# Nanobody edits against a cytosolic protein from Bacillaceae

Target, a Bacillaceae cytosolic protein or possibly one domain of it: MVQSAADFVAHWVPERFVSLTSSFYSESKTIQELWKVVRQCNKTTNFSTGDKAFTKDQELTIGLKAIKEFVMKIKSGATMNKGKFAYFNGIVNNLMDKFYFDSEFMGA

Starting nanobody, numbered sequentially along the chain: QVQLQESGGGLVQAGGSLRLSCAASGSVSIFVNSGWYRQAPGKQRELLASITSGGRTNYADSVKDRFTISRDNAKNTVYLQINSLKPEDTAVYYCNSWAFSSGSPLREYWGQGTQVTVSS

A model of the two together, with the target as the first chain:
Amino acid sequence: MVQSAADFVAHWVPERFVSLTSSFYSESKTIQELWKVVRQCNKTTNFSTGDKAFTKDQELTIGLKAIKEFVMKIKSGATMNKGKFAYFNGIVNNLMDKFYFDSEFMGA
Amino acid sequence: QVQLQESGGGLVQAGGSLRLSCAASGSVSIFVNSGWYRQAPGKQRELLASITSGGRTNYADSVKDRFTISRDNAKNTVYLQINSLKPEDTAVYYCNSWAFSSGSPLREYWGQGTQVTVSS
Repeated sequence: MVQSAADFVAHWVPERFVSLTSSFYSESKTIQELWKVVRQCNKTTNFSTGDKAFTKDQELTIGLKAIKEFVMKIKSGATMNKGKFAYFNGIVNNLMDKFYFDSEFMGA
Repeated sequence: QVQLQESGGGLVQAGGSLRLSCAASGSVSIFVNSGWYRQAPGKQRELLASITSGGRTNYADSVKDRFTISRDNAKNTVYLQINSLKPEDTAVYYCNSWAFSSGSPLREYWGQGTQVTVSS
């Protein structure tokens, strides 16, 4: 059987993110770069404790939602003047800003 | 090739203020995450403040009441306003950014640093 691009994605990218994203992108490097955006958006949270604002599971949930929104924007013909990664970065930040103050999502 | 350039450092009397700037040159698509660090002689480099492209900020407790990080997305420039300066703030100040450039994957970039010296 021909292996998919997902088989070449580094192990530090969550399997569920790879599975969903590989339905839309054939290049493993693209999938890895999209996940790096999610990770970097989560890195600037709480300096006092060094903790990220979102847990590993919350980070993954946001990443999955961001990919779904990203694909919908592409299908609707959205203009991506600074390129796809810059656009995806905007989606991730918007979702993180939204969910950071959502007590049901944060489990408070 | 992306290069970060700090400016705005110098000699200032205690109680004074400086505004540090970090400008990017080259084909930067977007800064995903930016920060300011400092390193005094004989000390470890410490993170002072960070900002995302969406404007979410965080600060080290030691500086949160005196330092303000900001950005100008149109200019791809990150600023650090440093107020009420004390001799212990004397250090080399570095900016750091994770950014996409044209044709490149997401990478970490550092400036060469700008000296801040606070006299008593």

All structures and binding effects described here were computed, and none was measured in a laboratory.

## The binder's CDR loops

Step 1 made Y59L in the binder's CDR2 and W98L in CDR3, and the predicted verdict was detrimental. Neither the variant nor the starting design, which served as the baseline, could be placed reliably on the target. Both edits traded an aromatic ring for a smaller aliphatic side chain, but no particular lost contact could be identified.

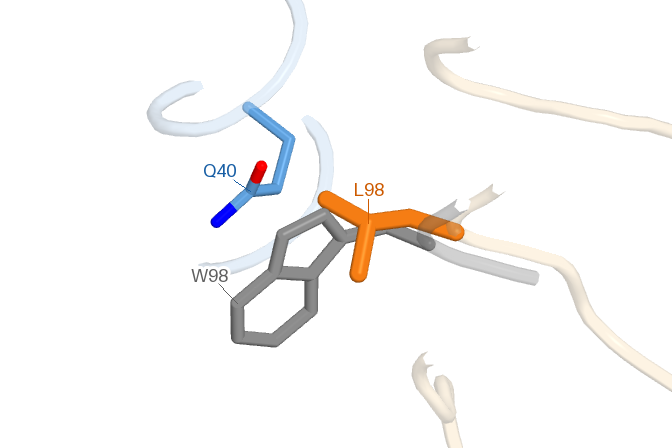
Binder edit W98L near target Q40, with the old side chain in gray, the new one in orange and target residues in blue. Dashes in these pictures mark polar contacts in a single prediction; the text goes by what most predictions agree on, which may be fewer bonds.

In step 2, I30S in CDR1 with A99D in CDR3 was predicted to harm binding to the target. The pair replaced nonpolar side chains with a hydroxyl and a carboxylate. The binding geometry remained uncertain, so contacts could not explain the result.

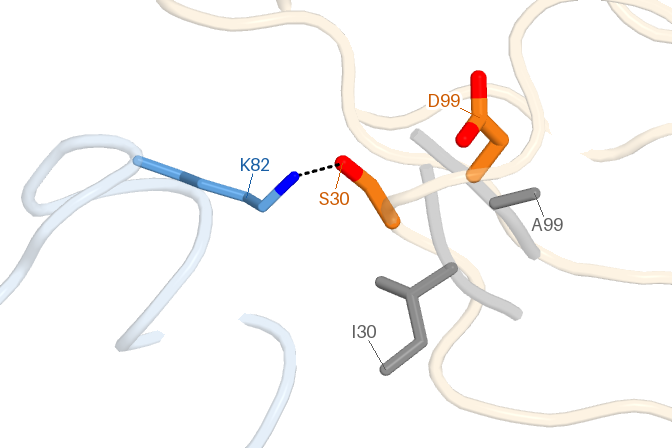
Binder edits I30S and A99D with target K82, the two designs superposed.

Step 3 combined R56K in CDR2 with W98Y in CDR3, and computed target engagement fell relative to the baseline. These were conservative edits, preserving a positive charge and an aromatic ring, respectively. Again, no dependable complex was available to interpret.

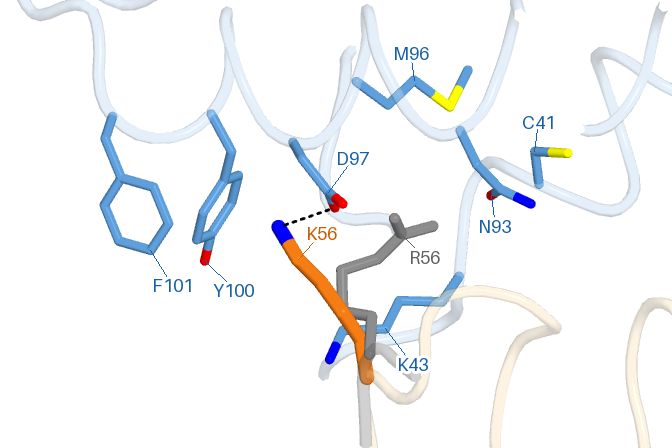
Binder edit R56K among target residues including N93, D97, Y100 and F101.

The edits of step 4, N33A in CDR1 and P105K in CDR3, were expected to weaken binding. One removed a hydrogen-bonding amide, while the other replaced a rigid proline with a flexible, positively charged residue. With the placement unresolved, neither could be tied to a target partner.

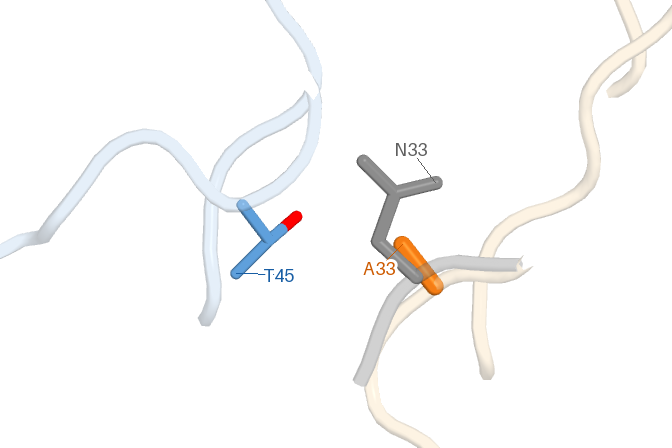
Binder edit N33A with target T45, the two designs superposed.

Step 5 tested F31Q alone in CDR1, and the prediction was unfavorable. Phenylalanine was thus preferred to the polar glutamine in this background, although it was unclear whether the ring served the interface or the shape of the loop.

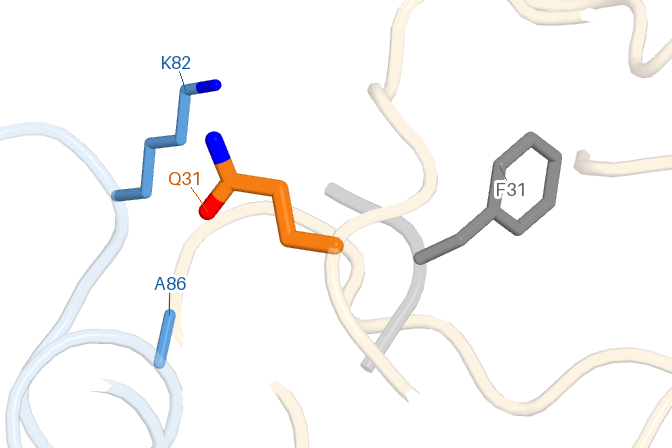
Binder edit F31Q with target K82 and A86, the two designs superposed.

For binding to the target, step 6, N33D in CDR1 with T52N in CDR2, was modelled as harmful. It added a negative charge and exchanged a branched hydroxyl side chain for an amide, without yielding a well-defined complex. The starting design remained the baseline.

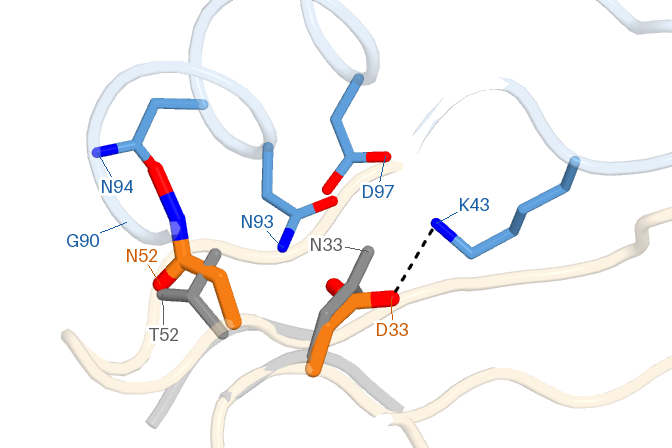
Binder edits N33D and T52N with target K43, N93, N94 and D97, the two designs superposed.

## Target Q40 and its surroundings

Step 7 introduced V32I in CDR1 and P105E in CDR3, and predicted engagement improved over the baseline. The binder now took up a well-defined position on the target. Its I32 rested against target Q40 and N89, while its E105 lay against target K29 and formed a salt bridge with it.

Isoleucine's extra carbon may have filled space between those helical residues, and glutamate offered the lysine a complementary charge that proline lacked. Their separate contributions were not resolved. Both edits were carried forward.

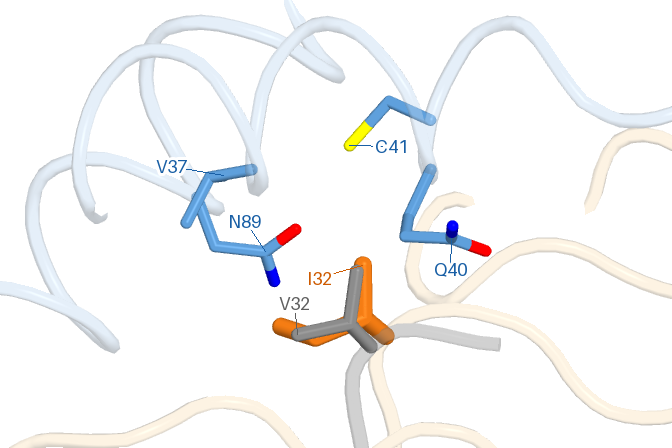
Binder edit V32I beside target V37, Q40, C41 and N89.

Step 8 brought together N33D in CDR1, Y59F in CDR2 and G103D in CDR3, which were expected to strengthen binding. Binder N33 had hydrogen-bonded to the backbone of target Q40. Its replacement, D33, also hydrogen-bonded to Q40, and in addition packed against Q40 and K43 and formed a salt bridge with K43. Binder residue 59 only grazed target F47 before and after, and residue 103 had no persistent contact in either form.

The new charge pair was the most visible explanation, though it was not isolated. N33D had also been part of the unfavorable step 6, so its value may have depended on the accompanying residues. All three edits entered the baseline.

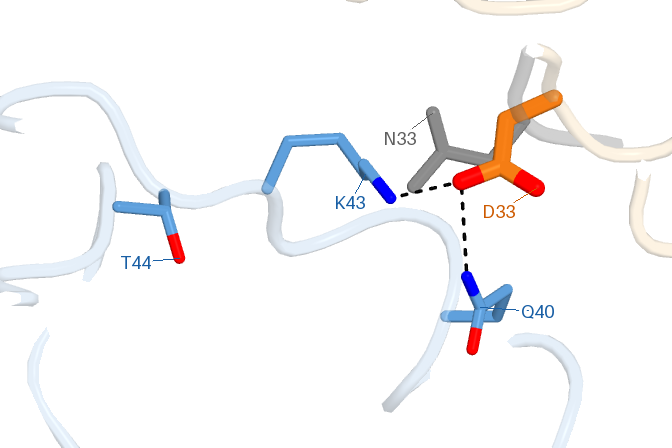
Binder edit N33D beside target Q40, K43 and T44.

Step 9 paired D33H in CDR1 with F100R in CDR3, and the computed verdict was strongly detrimental. In the baseline, binder D33 engaged target Q40 and K43, and binder F100 sat against target V37 and F85. The variant could no longer be placed reliably. Histidine lacked the negative charge that suited K43, and arginine would bring a charge to a hydrophobic patch, so either edit could have been responsible.

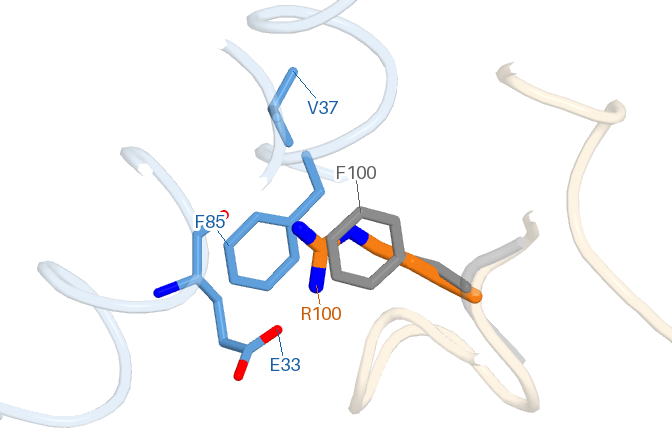
Binder edit F100R with target E33, V37 and F85, the two designs superposed.

In step 10, D33P alone was predicted to be very harmful to binding, and the defined binding geometry was lost. Proline could supply neither the aspartate's side-chain hydrogen bonding nor its salt bridge to target K43, and it may also have distorted CDR1. This edit showed that binder position 33 was sensitive on its own, without separating charge from backbone effects.

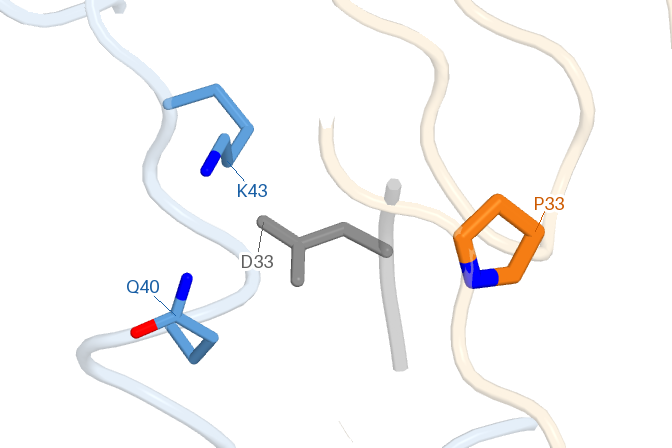
Binder edit D33P with target Q40 and K43, the two designs superposed.

## CDR2 and the target helix bearing N89 and N93

Step 11 combined the CDR1 reversion I32V with S53D in CDR2, and modelled engagement dropped far below the baseline. Binder I32 had packed against target Q40 and N89, and binder S53 had hydrogen-bonded to target N89 and N93. The variant had no dependable placement. Valine may have left a gap, while the larger, charged aspartate may have fitted poorly where a small hydroxyl had served both amides.

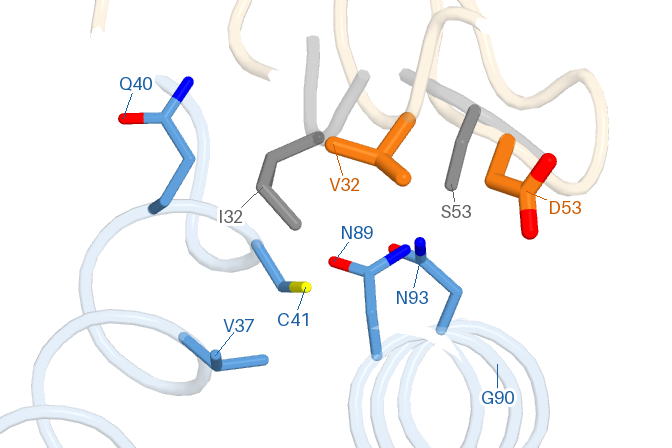
Binder edits I32V and S53D among target residues including Q40, C41, N89 and N93.

The three CDR2 edits of step 12, S53D, R56M and F59Y, were expected to weaken binding greatly. The complex again became uncertain. Besides altering the serine that bonded to target N89 and N93, the variant removed the charge with which binder R56 had formed a salt bridge to target D97. Binder F59 had only brushed target F47, making its reversion a less obvious cause, though the edits were not tested separately.

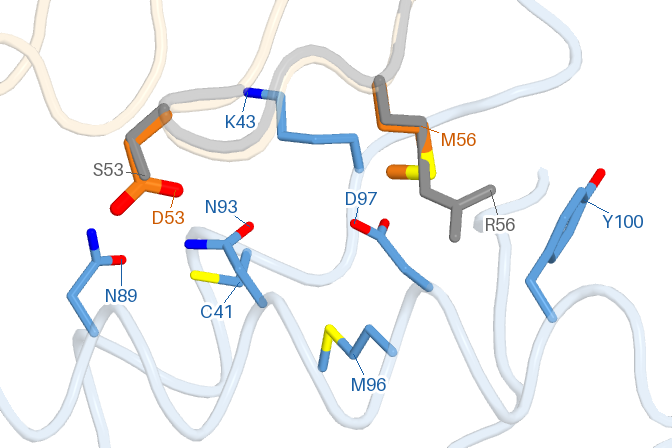
Binder edits R56M and S53D with target residues including N89, N93, D97 and Y100, the two designs superposed.

Step 13 made T52S in CDR2 and A99L in CDR3, and the predicted verdict was strongly beneficial. Little changed in the contacts of the edited residues. Binder T52 had made marginal contact with target K43 and N93, S52 did so only with N93, and neither A99 nor L99 consistently reached the target.

The gains appeared elsewhere. Binder S29 acquired a hydrogen bond to the backbone of target K82, and binder D103, previously unengaged, formed a salt bridge with target K84 and packed against F85. Removing a methyl group at 52 or adding bulk at 99 may have let the loops settle differently against the target. Both edits were retained in the new baseline.

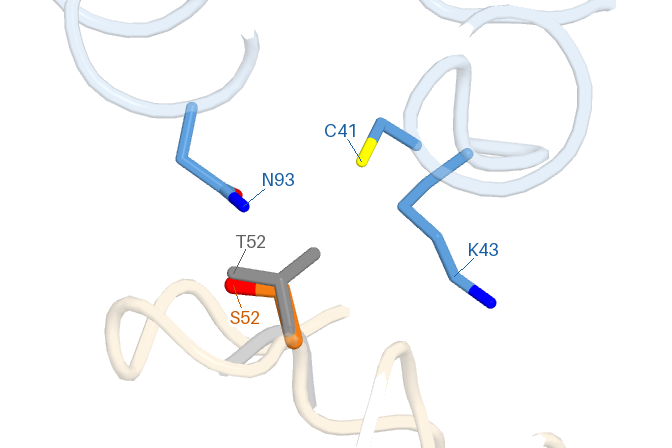
Binder edit T52S near target C41, K43 and N93.

## The target's K82–A86 segment and neighboring contacts

For binding to the target, step 14, I30S in CDR1 with D103G in CDR3, was computed to be very harmful. Binder I30 had covered target A86. Binder D103 had lain along target G83, K84 and F85, hydrogen-bonding to the backbone of K84 and F85 and pairing with the charge of K84.

The variant had no reliable placement. Serine offered little nonpolar surface to the alanine, and glycine removed a carboxylate well suited to backbone NH groups near the start of a helix. Either loss could plausibly have loosened this part of the interface.

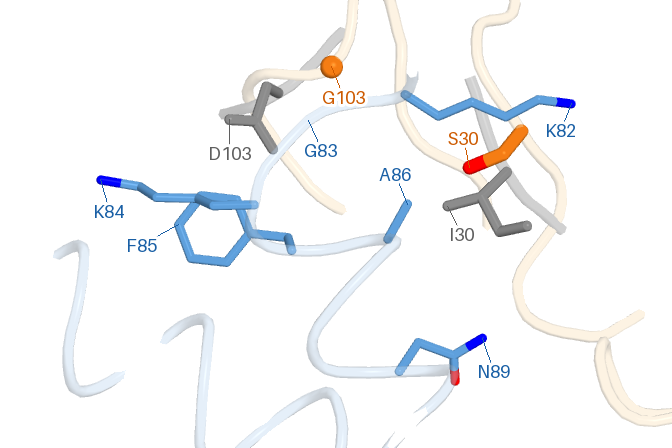
Binder edits D103G and I30S beside target residues K82 through A86 and N89.

Step 15 applied I32S in CDR1 and W98N in CDR3, and predicted engagement was greatly reduced relative to the baseline. Binder I32 and W98 had both pressed against target Q40, with I32 also reaching N89. With smaller, polar residues in their place, the binding geometry became undefined. This suggested that Q40, although polar itself, was best surrounded by bulky nonpolar side chains.

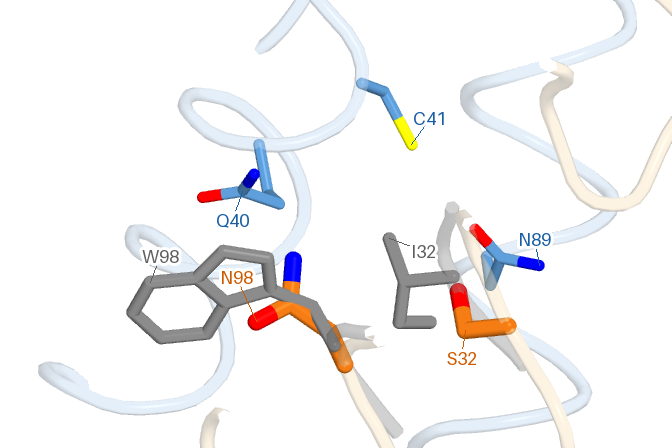
Binder edits I32S and W98N with target Q40, C41 and N89, the two designs superposed.

In step 16, the single CDR1 edit S29K was expected to strengthen binding. Binder S29 had hydrogen-bonded to the backbone of target K82, whereas the new lysine made only glancing contact with that residue. The contacts did not explain the gain, but the serine's hydrogen bond was evidently dispensable. The edit was carried into the baseline.

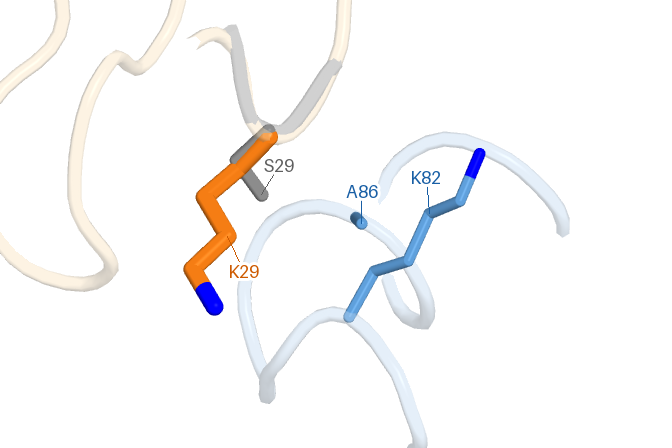
Binder edit S29K near target K82 and A86.

Step 17 joined S53E in CDR2 with E105N in CDR3, and the prediction was strongly unfavorable. Binder S53 had bonded to target N89 and N93. Binder E105 had packed against target K29 and E33, forming a salt bridge with the former despite the like charge of the latter.

The variant could not be positioned with confidence. Asparagine would relieve the repulsion but forfeit the salt bridge, and glutamate may have been too large for the serine's site. Every variant with an acid at binder position 53 fared much worse, although each carried other edits too.

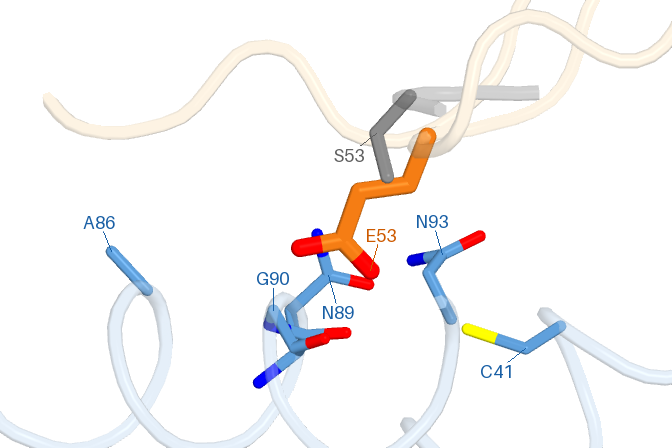
Binder edit S53E with target residues including A86, N89, G90 and N93, the two designs superposed.

## The interface as a whole

The best design was that of step 16, which carried S29K, V32I, N33D, T52S, Y59F, A99L, G103D and P105E. It had a well-defined modelled interface and was predicted to bind far better than the starting nanobody.

Final sequence: QVQLQESGGGLVQAGGSLRLSCAASGSVKIFIDSGWYRQAPGKQRELLASISSGGRTNFADSVKDRFTISRDNAKNTVYLQINSLKPEDTAVYYCNSWLFSSDSELREYWGQGTQVTVSS

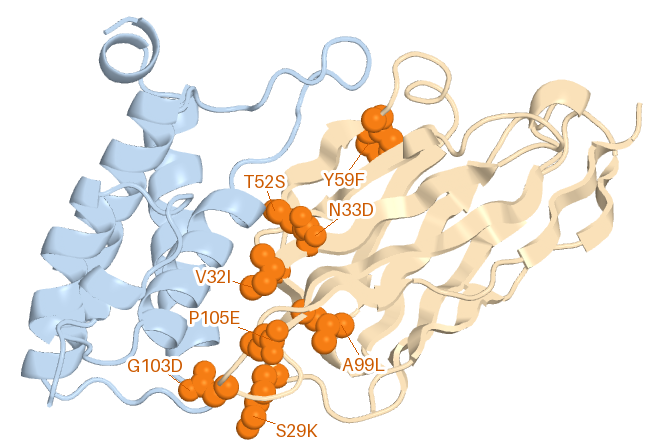
The final complex, with the target in pale blue, the binder in pale orange and side chains that differ from the start as orange spheres.

The predictions favored nonpolar bulk against the target's helices: binder I32 and W98 around target Q40, binder F100 on V37 and F85, and binder I30 on A86. Binder L106 also packed on target K36 and Q40 while its backbone hydrogen-bonded to E33 and K36. Binder L47, N58 and A60 surrounded target F47. Of these, positions 47, 58, 60 and 106 were never varied.

The favored designs also matched the target's charges, with acids at binder positions 33, 103 and 105 facing target K43, K84 and K29, and binder R56 pairing with target D97 while resting on F101. A small, neutral hydroxyl at binder position 53 suited target N89 and N93. Binder K29 and the pair S52 and L99 were favored despite little direct contact.

The predictions argued most directly against proline at binder position 33 and, in the starting background, glutamine at 31. On the evidence of combined edits, they also discouraged an acid at 53, a positive charge at 100, smaller side chains at 30, 32 or 98, and removal of the charges that formed the salt bridges.